# Side-chain choices at a tryptophan site on a Penicillium lectin domain

A tryptophan set in a loop is the most distinctive residue of the site studied here, on a ricin B lectin domain-containing protein from Penicillium. The binder is a 90-residue helical miniprotein. All structures are computed, and every effect on binding comes from calculation rather than experiment.

Target sequence: MSLVPGVYRLRTAQPSSSGDMYMELKDGAKWSGVQLAKLKPTSAAQKWNLSKEQDQWILDNESQDNEVLSPLANNSNGQLFGSGLKSKENSILRWKLFQYEGGIWRIENVAFHDKVVDLQEGIAQPGQPIIIYPGRDETVDNQRWHLEKVED

Starting binder sequence: SLREFSARLEELSDRFDAAARAGDSREARREKRRLRRETRRLLRDARRYLREARREARRGDATPAERREAERMGVVVLVSEMLVEMVDGL

Computed backbone of the complex, before any changes:
């Protein structure tokens, strides 16, 4: 099943006693960190426009013009942020999405191809940093995401 | 302001993309030299502003807006450092 370009919410597969948790750009603001949050149905900060060029994806937050999911270029394991850079040809701003069974996805960085979008320490609580981190081949829920298409 | 640094960084990034795709004309070489100068200046200015923003954010009476300014400005500086390195590689 191929992923269709469009607007999505990204729900962590990590279990939480607080219910379903979503990837959010803090304050919907450029250069802010990406964190976990409870569902806010009307929040553009939890909506990500996924666009595809060939086999690579760009995840652009819906809050403001051009807030693209990005790691730092220094290849550190750190919190992802909403980049204001418009150069979508930069491989640090590009991701490969791999589907596991059950419609669960791994989100791998093109520039740092051994690293993936990771819920820090596997803690599913509001405000928890979402980071770039070395991918693991085992079953690890904190590196797995449900892509839920936003319907009008 | 953060908004001003953000706009400068975005503009210079666009110019980097164009320069990276450009050939080896005299015009292209001039633009690469300008880009190197301007990205280094951006980085110096951004680092100075970040120090000021961090001082304000550390005050006991710092507002949430002042704390957010410092956090986001920290990211802008790190991205600016990346851009300087990328431009130097042209």

The binder's first and third helices surround this tryptophan, W31, and extend toward F81, L85 and the neighbouring loops. Residue labels such as these refer to the target unless marked as the binder's, and mutated positions always belong to the binder. Each candidate is made from, and compared with, the best design so far, called the working design.

## 1. S to V at position 13

The serine, in the first helix, only grazes L85 and S87. Predicted affinity after the mutation to valine is greatly reduced. The model finds no reliable placement for the binder. A branched, nonpolar side chain may suit this loop poorly, with its polar backbone nearby.

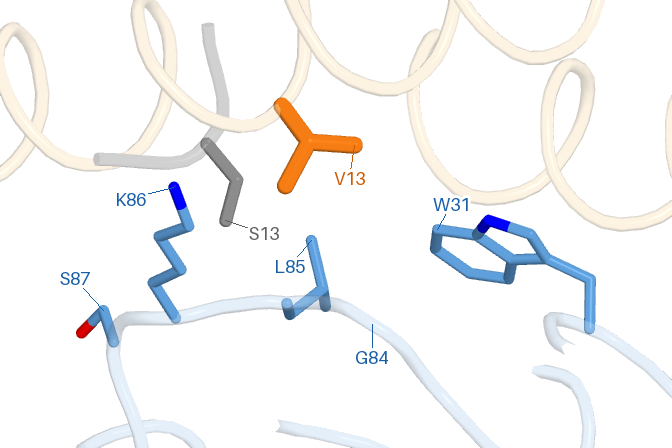
S to V at position 13 near target L85 and S87, with the old side chain gray, the new one orange and target residues blue. Only one of the repeated predictions is pictured each time, with dashes for its possible hydrogen bonds; only those that persist from model to model count as bonds in the text.

## 2. M to Y at position 86

This third-helix methionine has only marginal contact with N90. The tyrosine variant should bind less tightly than the working design. The ring merely brushes A73 and N90, while binder R72 loses its packing on W31. The added bulk seems to disturb the fit without gaining a useful surface.

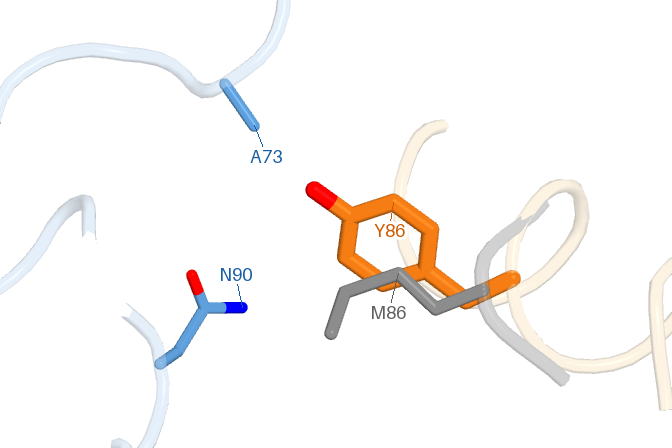
M to Y at position 86, with target A73 and N90.

## 3. R to I at position 72

The arginine lies against A29 and W31 from the third helix. With isoleucine in its place, modelled binding drops. The new residue keeps W31 and exchanges A29 for S32. A long, flexible side chain with a charged tip probably suits this partly polar loop better.

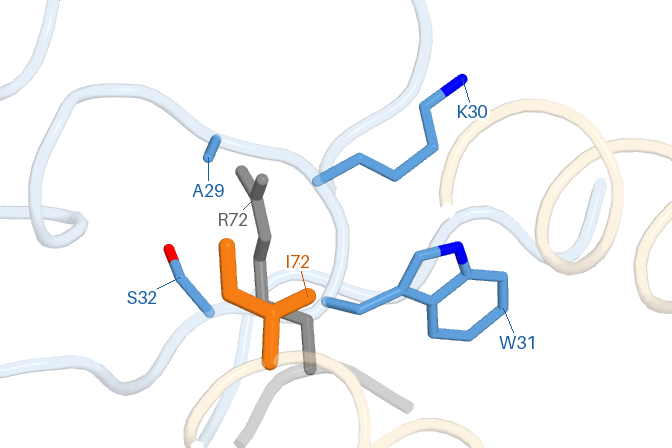
R to I at position 72, with target A29, W31 and S32.

## 4. L to A at position 2

This leucine, near the start of the first helix, makes only glancing contact with W31. Computed affinity after the mutation to alanine is much lower. No dependable complex emerges, which so slight a contact does not explain. The leucine may help hold the binder's own helices together.

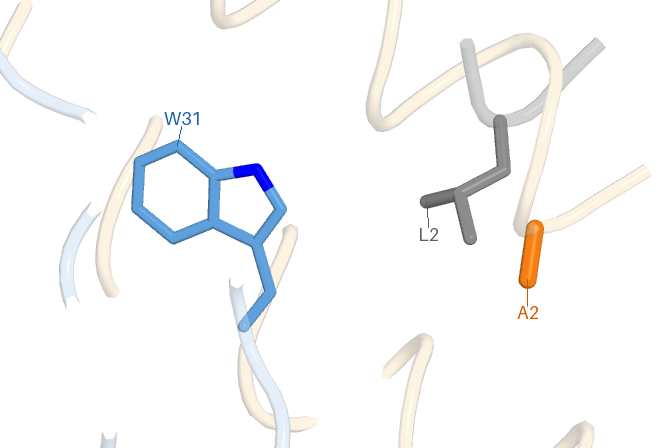
L to A at position 2, with target W31.

## 5. E to Y at position 10, S to A at 13, D to I at 17 and E to Q at 71

Binder E10 forms a salt bridge with K30 and rests on G84, and binder S13 skims L85 and S87. Binder D17 packs against and hydrogen bonds to S87, while binder E71 pairs with K26. The combined variant should bind far less tightly than the working design. Its position on the target is uncertain. Removing these acidic groups plausibly costs polar anchoring, but no single mutation can be blamed from this candidate alone.

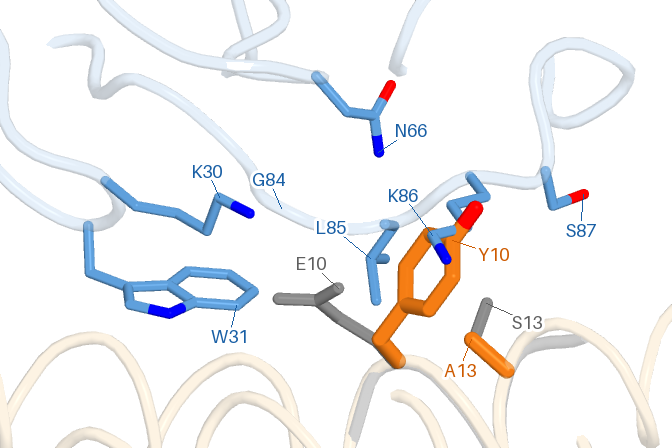
E to Y at position 10 and S to A at 13, overlaid on the earlier pose near target K30, G84, L85 and S87.

## 6. S to I at position 13

Isoleucine replaces the serine that lightly touches L85 and S87. Binding falls, according to the model. The isoleucine packs on L85 and binder V79 gains L72, but binder D17 loses its hydrogen bond to S87, binder R68 its salt bridge with D27, and binder R72 its contact with A29. The nonpolar gain appears to shift the binder at the expense of polar contacts.

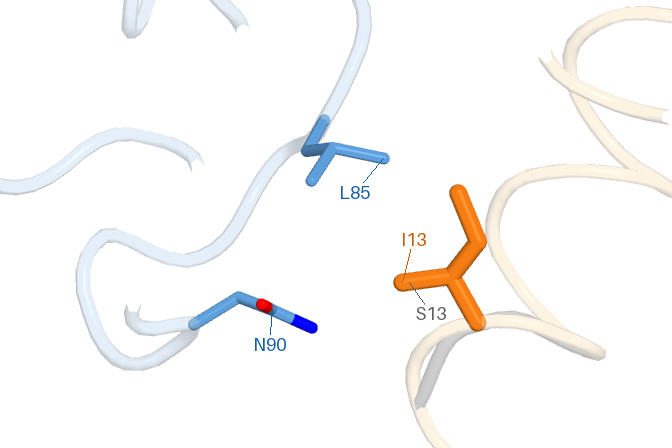
S to I at position 13 near target L85 and N90, with the old binder overlaid on the new pose.

## 7. E to Y at position 10

The glutamate that pairs with K30 and lies on G84 is now mutated alone. Predicted affinity with tyrosine is sharply reduced. Without a trustworthy pose, the likely causes are the lost charge pairing and a ring too large for the space. This mutation could by itself account for the result of candidate 5.

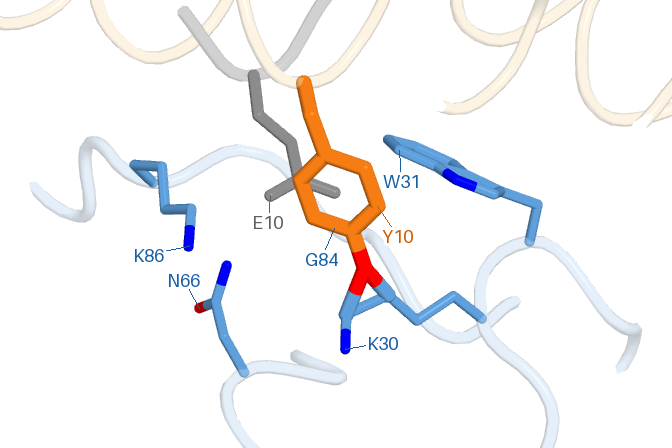
E to Y at position 10, with target K30 and G84.

## 8. V to I at position 79

This third-helix valine sits against W31, F81 and L85, in the hydrophobic centre of the site. The isoleucine variant should bind much less tightly than the working design. The binder cannot be placed with confidence. Isoleucine adds just one carbon, which suggests that this position has no room to spare.

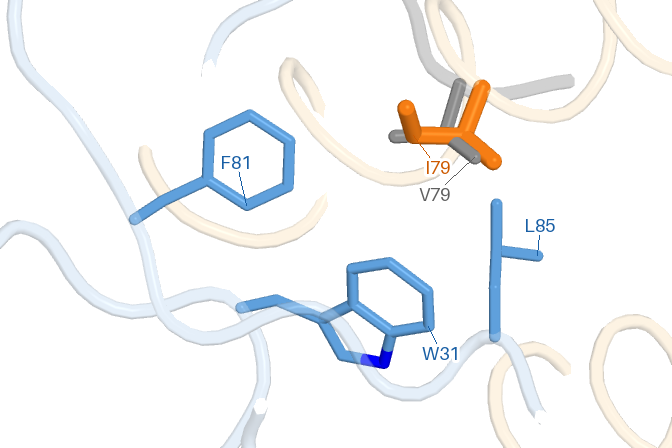
V to I at position 79, with target W31, F81 and L85.

## 9. S to L at position 6

The first-helix serine both touches and hydrogen bonds to W31. On mutation to leucine, modelled binding drops steeply. No convincing arrangement is found. Leucine cannot make the hydrogen bond and probably crowds the indole ring.

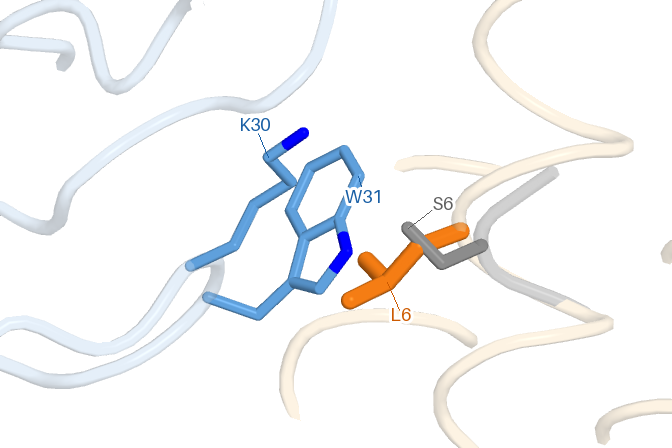
S to L at position 6, overlaid on the earlier pose beside target K30 and W31.

## 10. S to D at position 13

Aspartate takes the place of the serine at the fringe of L85 and S87. Predicted affinity is greatly improved, and this candidate becomes the working design.

The aspartate packs on L85 and S87 and hydrogen bonds to the backbone of K86 and S87. Binder D17 gains backbone hydrogen bonds to K88 and E89, although it nears the like charge of E89, and binder R68 loses D27. A short carboxylate can accept hydrogen bonds from a loop's amide groups, which valine and isoleucine cannot, and this probably explains the contrast.

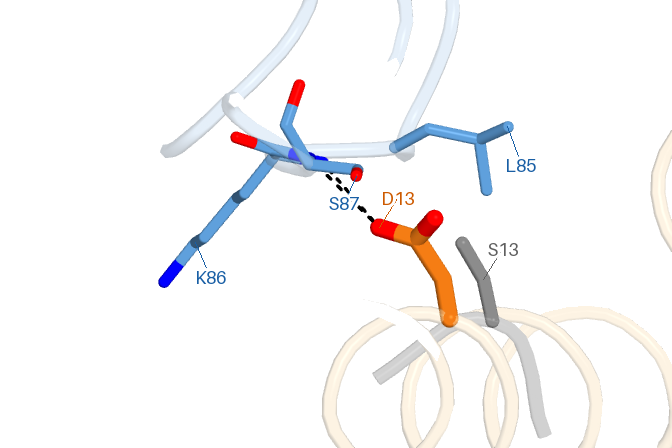
S to D at position 13, with target L85, K86 and S87.

## 11. L to M at position 2, L to F at 9, D to E at 17 and V to T at 75

Binder L2 brushes W31, binder L9 packs on W31 and L85, and binder V75 on W31 and F81. Binder D17 hydrogen bonds along the loop from S87 to E89. This variant should bind far more weakly than the working design. It yields no reliable complex. Altered packing around W31 or a longer acid at the loop could be responsible, but the effects cannot be separated here.

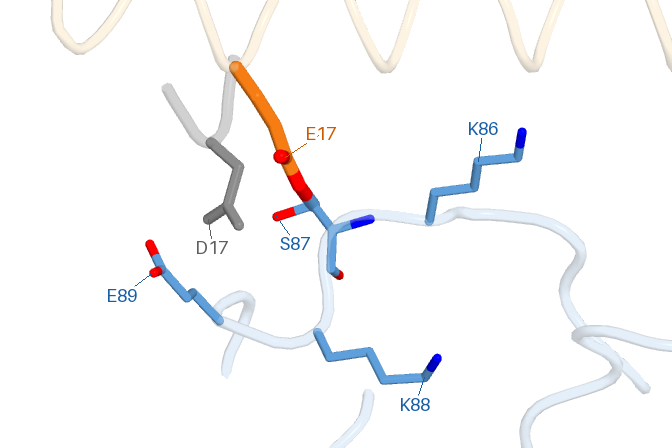
D to E at position 17, with target K86, S87, K88 and E89.

## 12. E to K at position 10, D to G at 14, D to T at 17 and V to I at 79

Binder E10 pairs with K30, binder D14 just reaches K86, binder D17 holds the loop from S87 to E89, and binder V79 contacts W31, F81 and L85. With all four mutated, computed binding falls heavily. The pose is again unresolved. Lysine may repel K30, glycine may loosen the helix, and isoleucine at 79 was already costly alone, so several explanations remain open.

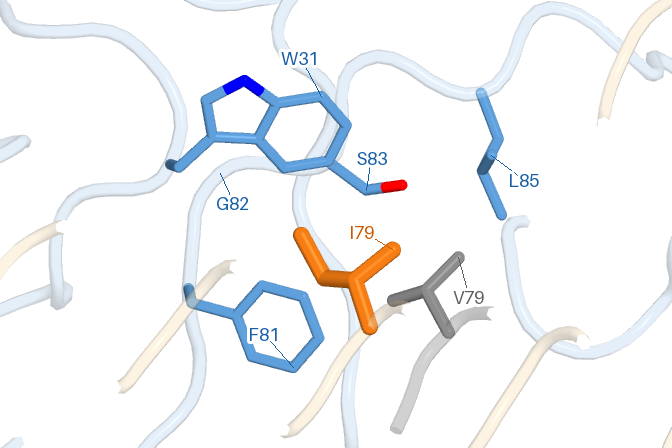
V to I at position 79, with target W31, F81 and L85.

## 13. L to F at position 9

The leucine that spans W31 and L85 is now mutated alone. Predicted affinity with phenylalanine is greatly reduced. The model settles on no clear pose, perhaps because a rigid ring does not fit the leucine's space. This mutation may be enough to explain candidate 11.

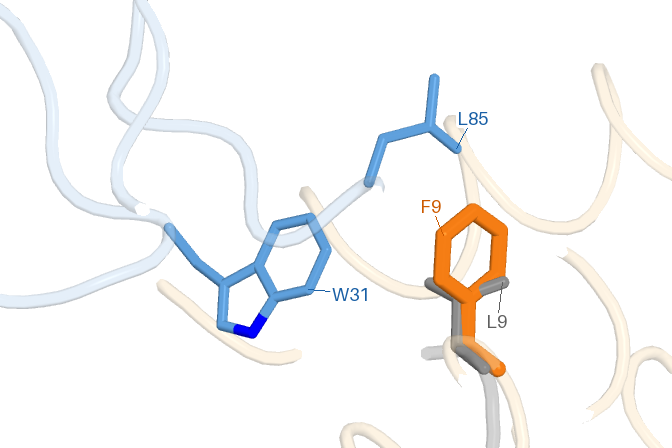
L to F at position 9, with target W31 and L85.

## 14. A to K at position 20, V to F at 75, L to Q at 78 and S to L at 80

Binder A20 rests on E89, binder V75 on W31 and F81, and binder L78 on L72, while binder S80 has no lasting target contact. The variant should bind more tightly than the working design, and all four mutations are carried forward.

The lysine adds a salt bridge with E89. The phenylalanine lies across S32, G33, L72 and F81, and the glutamine keeps L72 while hydrogen bonding to the backbone of A73 and N74. The leucine stays clear of the target. Binder D14 now pairs with K86, and binder D13 takes over from binder D17 in hydrogen bonding to S87. Charge pairing, broader packing and backbone bonds may each help, but none is tested alone.

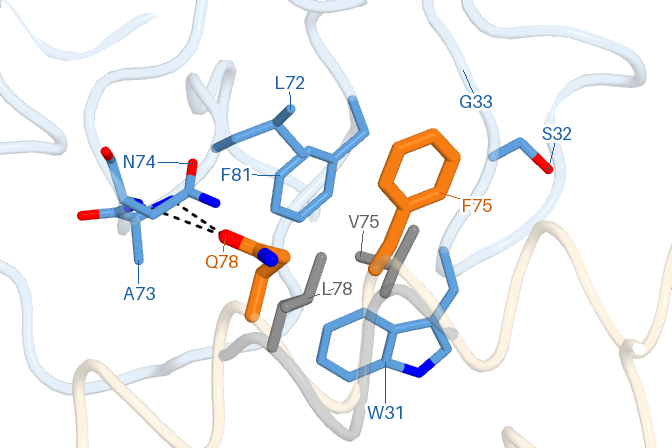
V to F at position 75 and L to Q at 78, with target S32, G33, L72, A73, N74 and F81.

## 15. V to A at position 79

The valine lies among W31, F81 and L85. With alanine in its place, modelled binding rises, and this candidate becomes the working design. The alanine packs only on W31, but binder L9, M82 and L83 gain packing on L85, while binder Q78 loses its bond to N74. A smaller residue probably lets the helices settle closer, in keeping with the result for isoleucine.

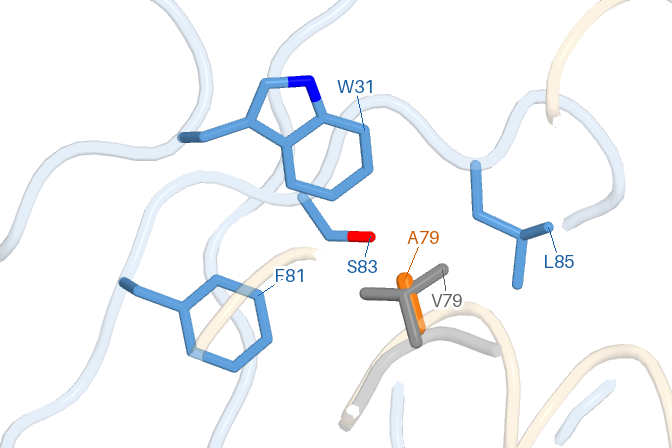
V to A at position 79, with target W31, F81 and L85.

## 16. A to L at position 79

The alanine rests on W31 alone. Predicted affinity after the mutation to leucine is much reduced, so alanine stays. The leucine reaches W31, F81 and S83, and binder M82 gains N90. However, binder Q78 loses F81, binder M82 loses A73 and binder M86 loses L85. The larger side chain seems to prop the third helix away from the target.

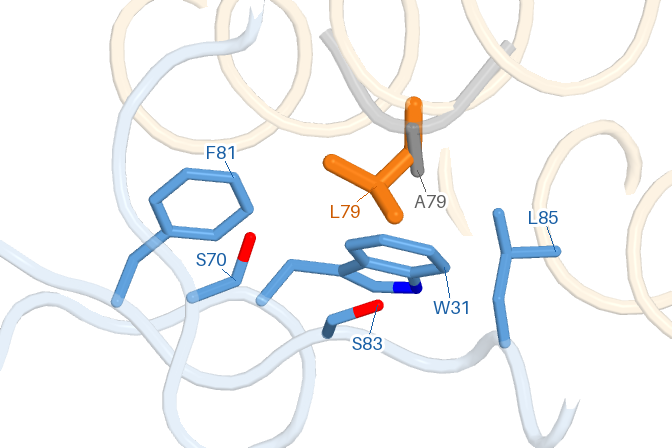
A to L at position 79, with target W31, F81 and S83.

## What the predictions favor

The best design is candidate 15, with a confidently modelled interface and far stronger predicted binding than the start. It carries binder D13, K20, F75, Q78, A79 and L80.

Final binder sequence: SLREFSARLEELDDRFDAAKRAGDSREARREKRRLRRETRRLLRDARRYLREARREARRGDATPAERREAERMGFVVQALEMLVEMVDGL

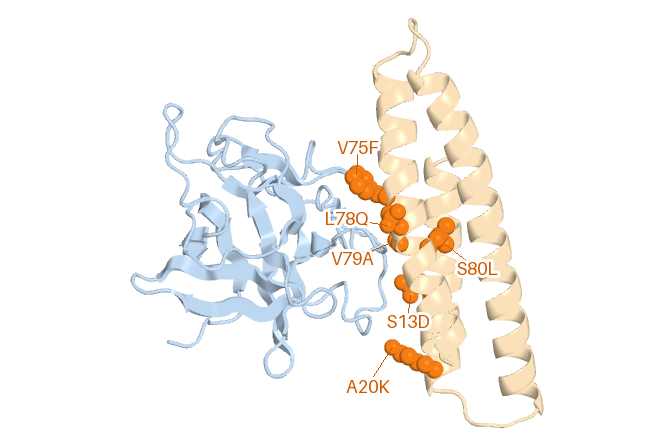
The final complex, with the target pale blue, the binder pale orange and side chains that differ from the start as orange spheres.

The predictions favor a close fit around W31, using a small hydrogen-bonding serine at binder position 6, leucine at 9, arginine at 72, valine at 76 and alanine at 79. Leucine at 2 is also preferred to alanine, despite its slight contact. Phenylalanine at 75 and glutamine at 78 cover L72 and F81, although their support comes from a combined candidate. Binder M82, L83 and M86 complete the nonpolar packing on L85.

At the edges, the models favor matched polar groups. The clearest is aspartate at 13, which hydrogen bonds to the backbone of K86 and S87. Glutamate at 10 pairs with K30, aspartate at 14 with K86, lysine at 20 with E89 and arginine at 72 with D27.

The predictions argue against larger side chains at 6, 9 and 79, tyrosine at 10 or 86, and branched nonpolar residues at 13 or 72. On this target they favor residues small enough to let the helices sit close, with polar groups placed to meet the surrounding loops.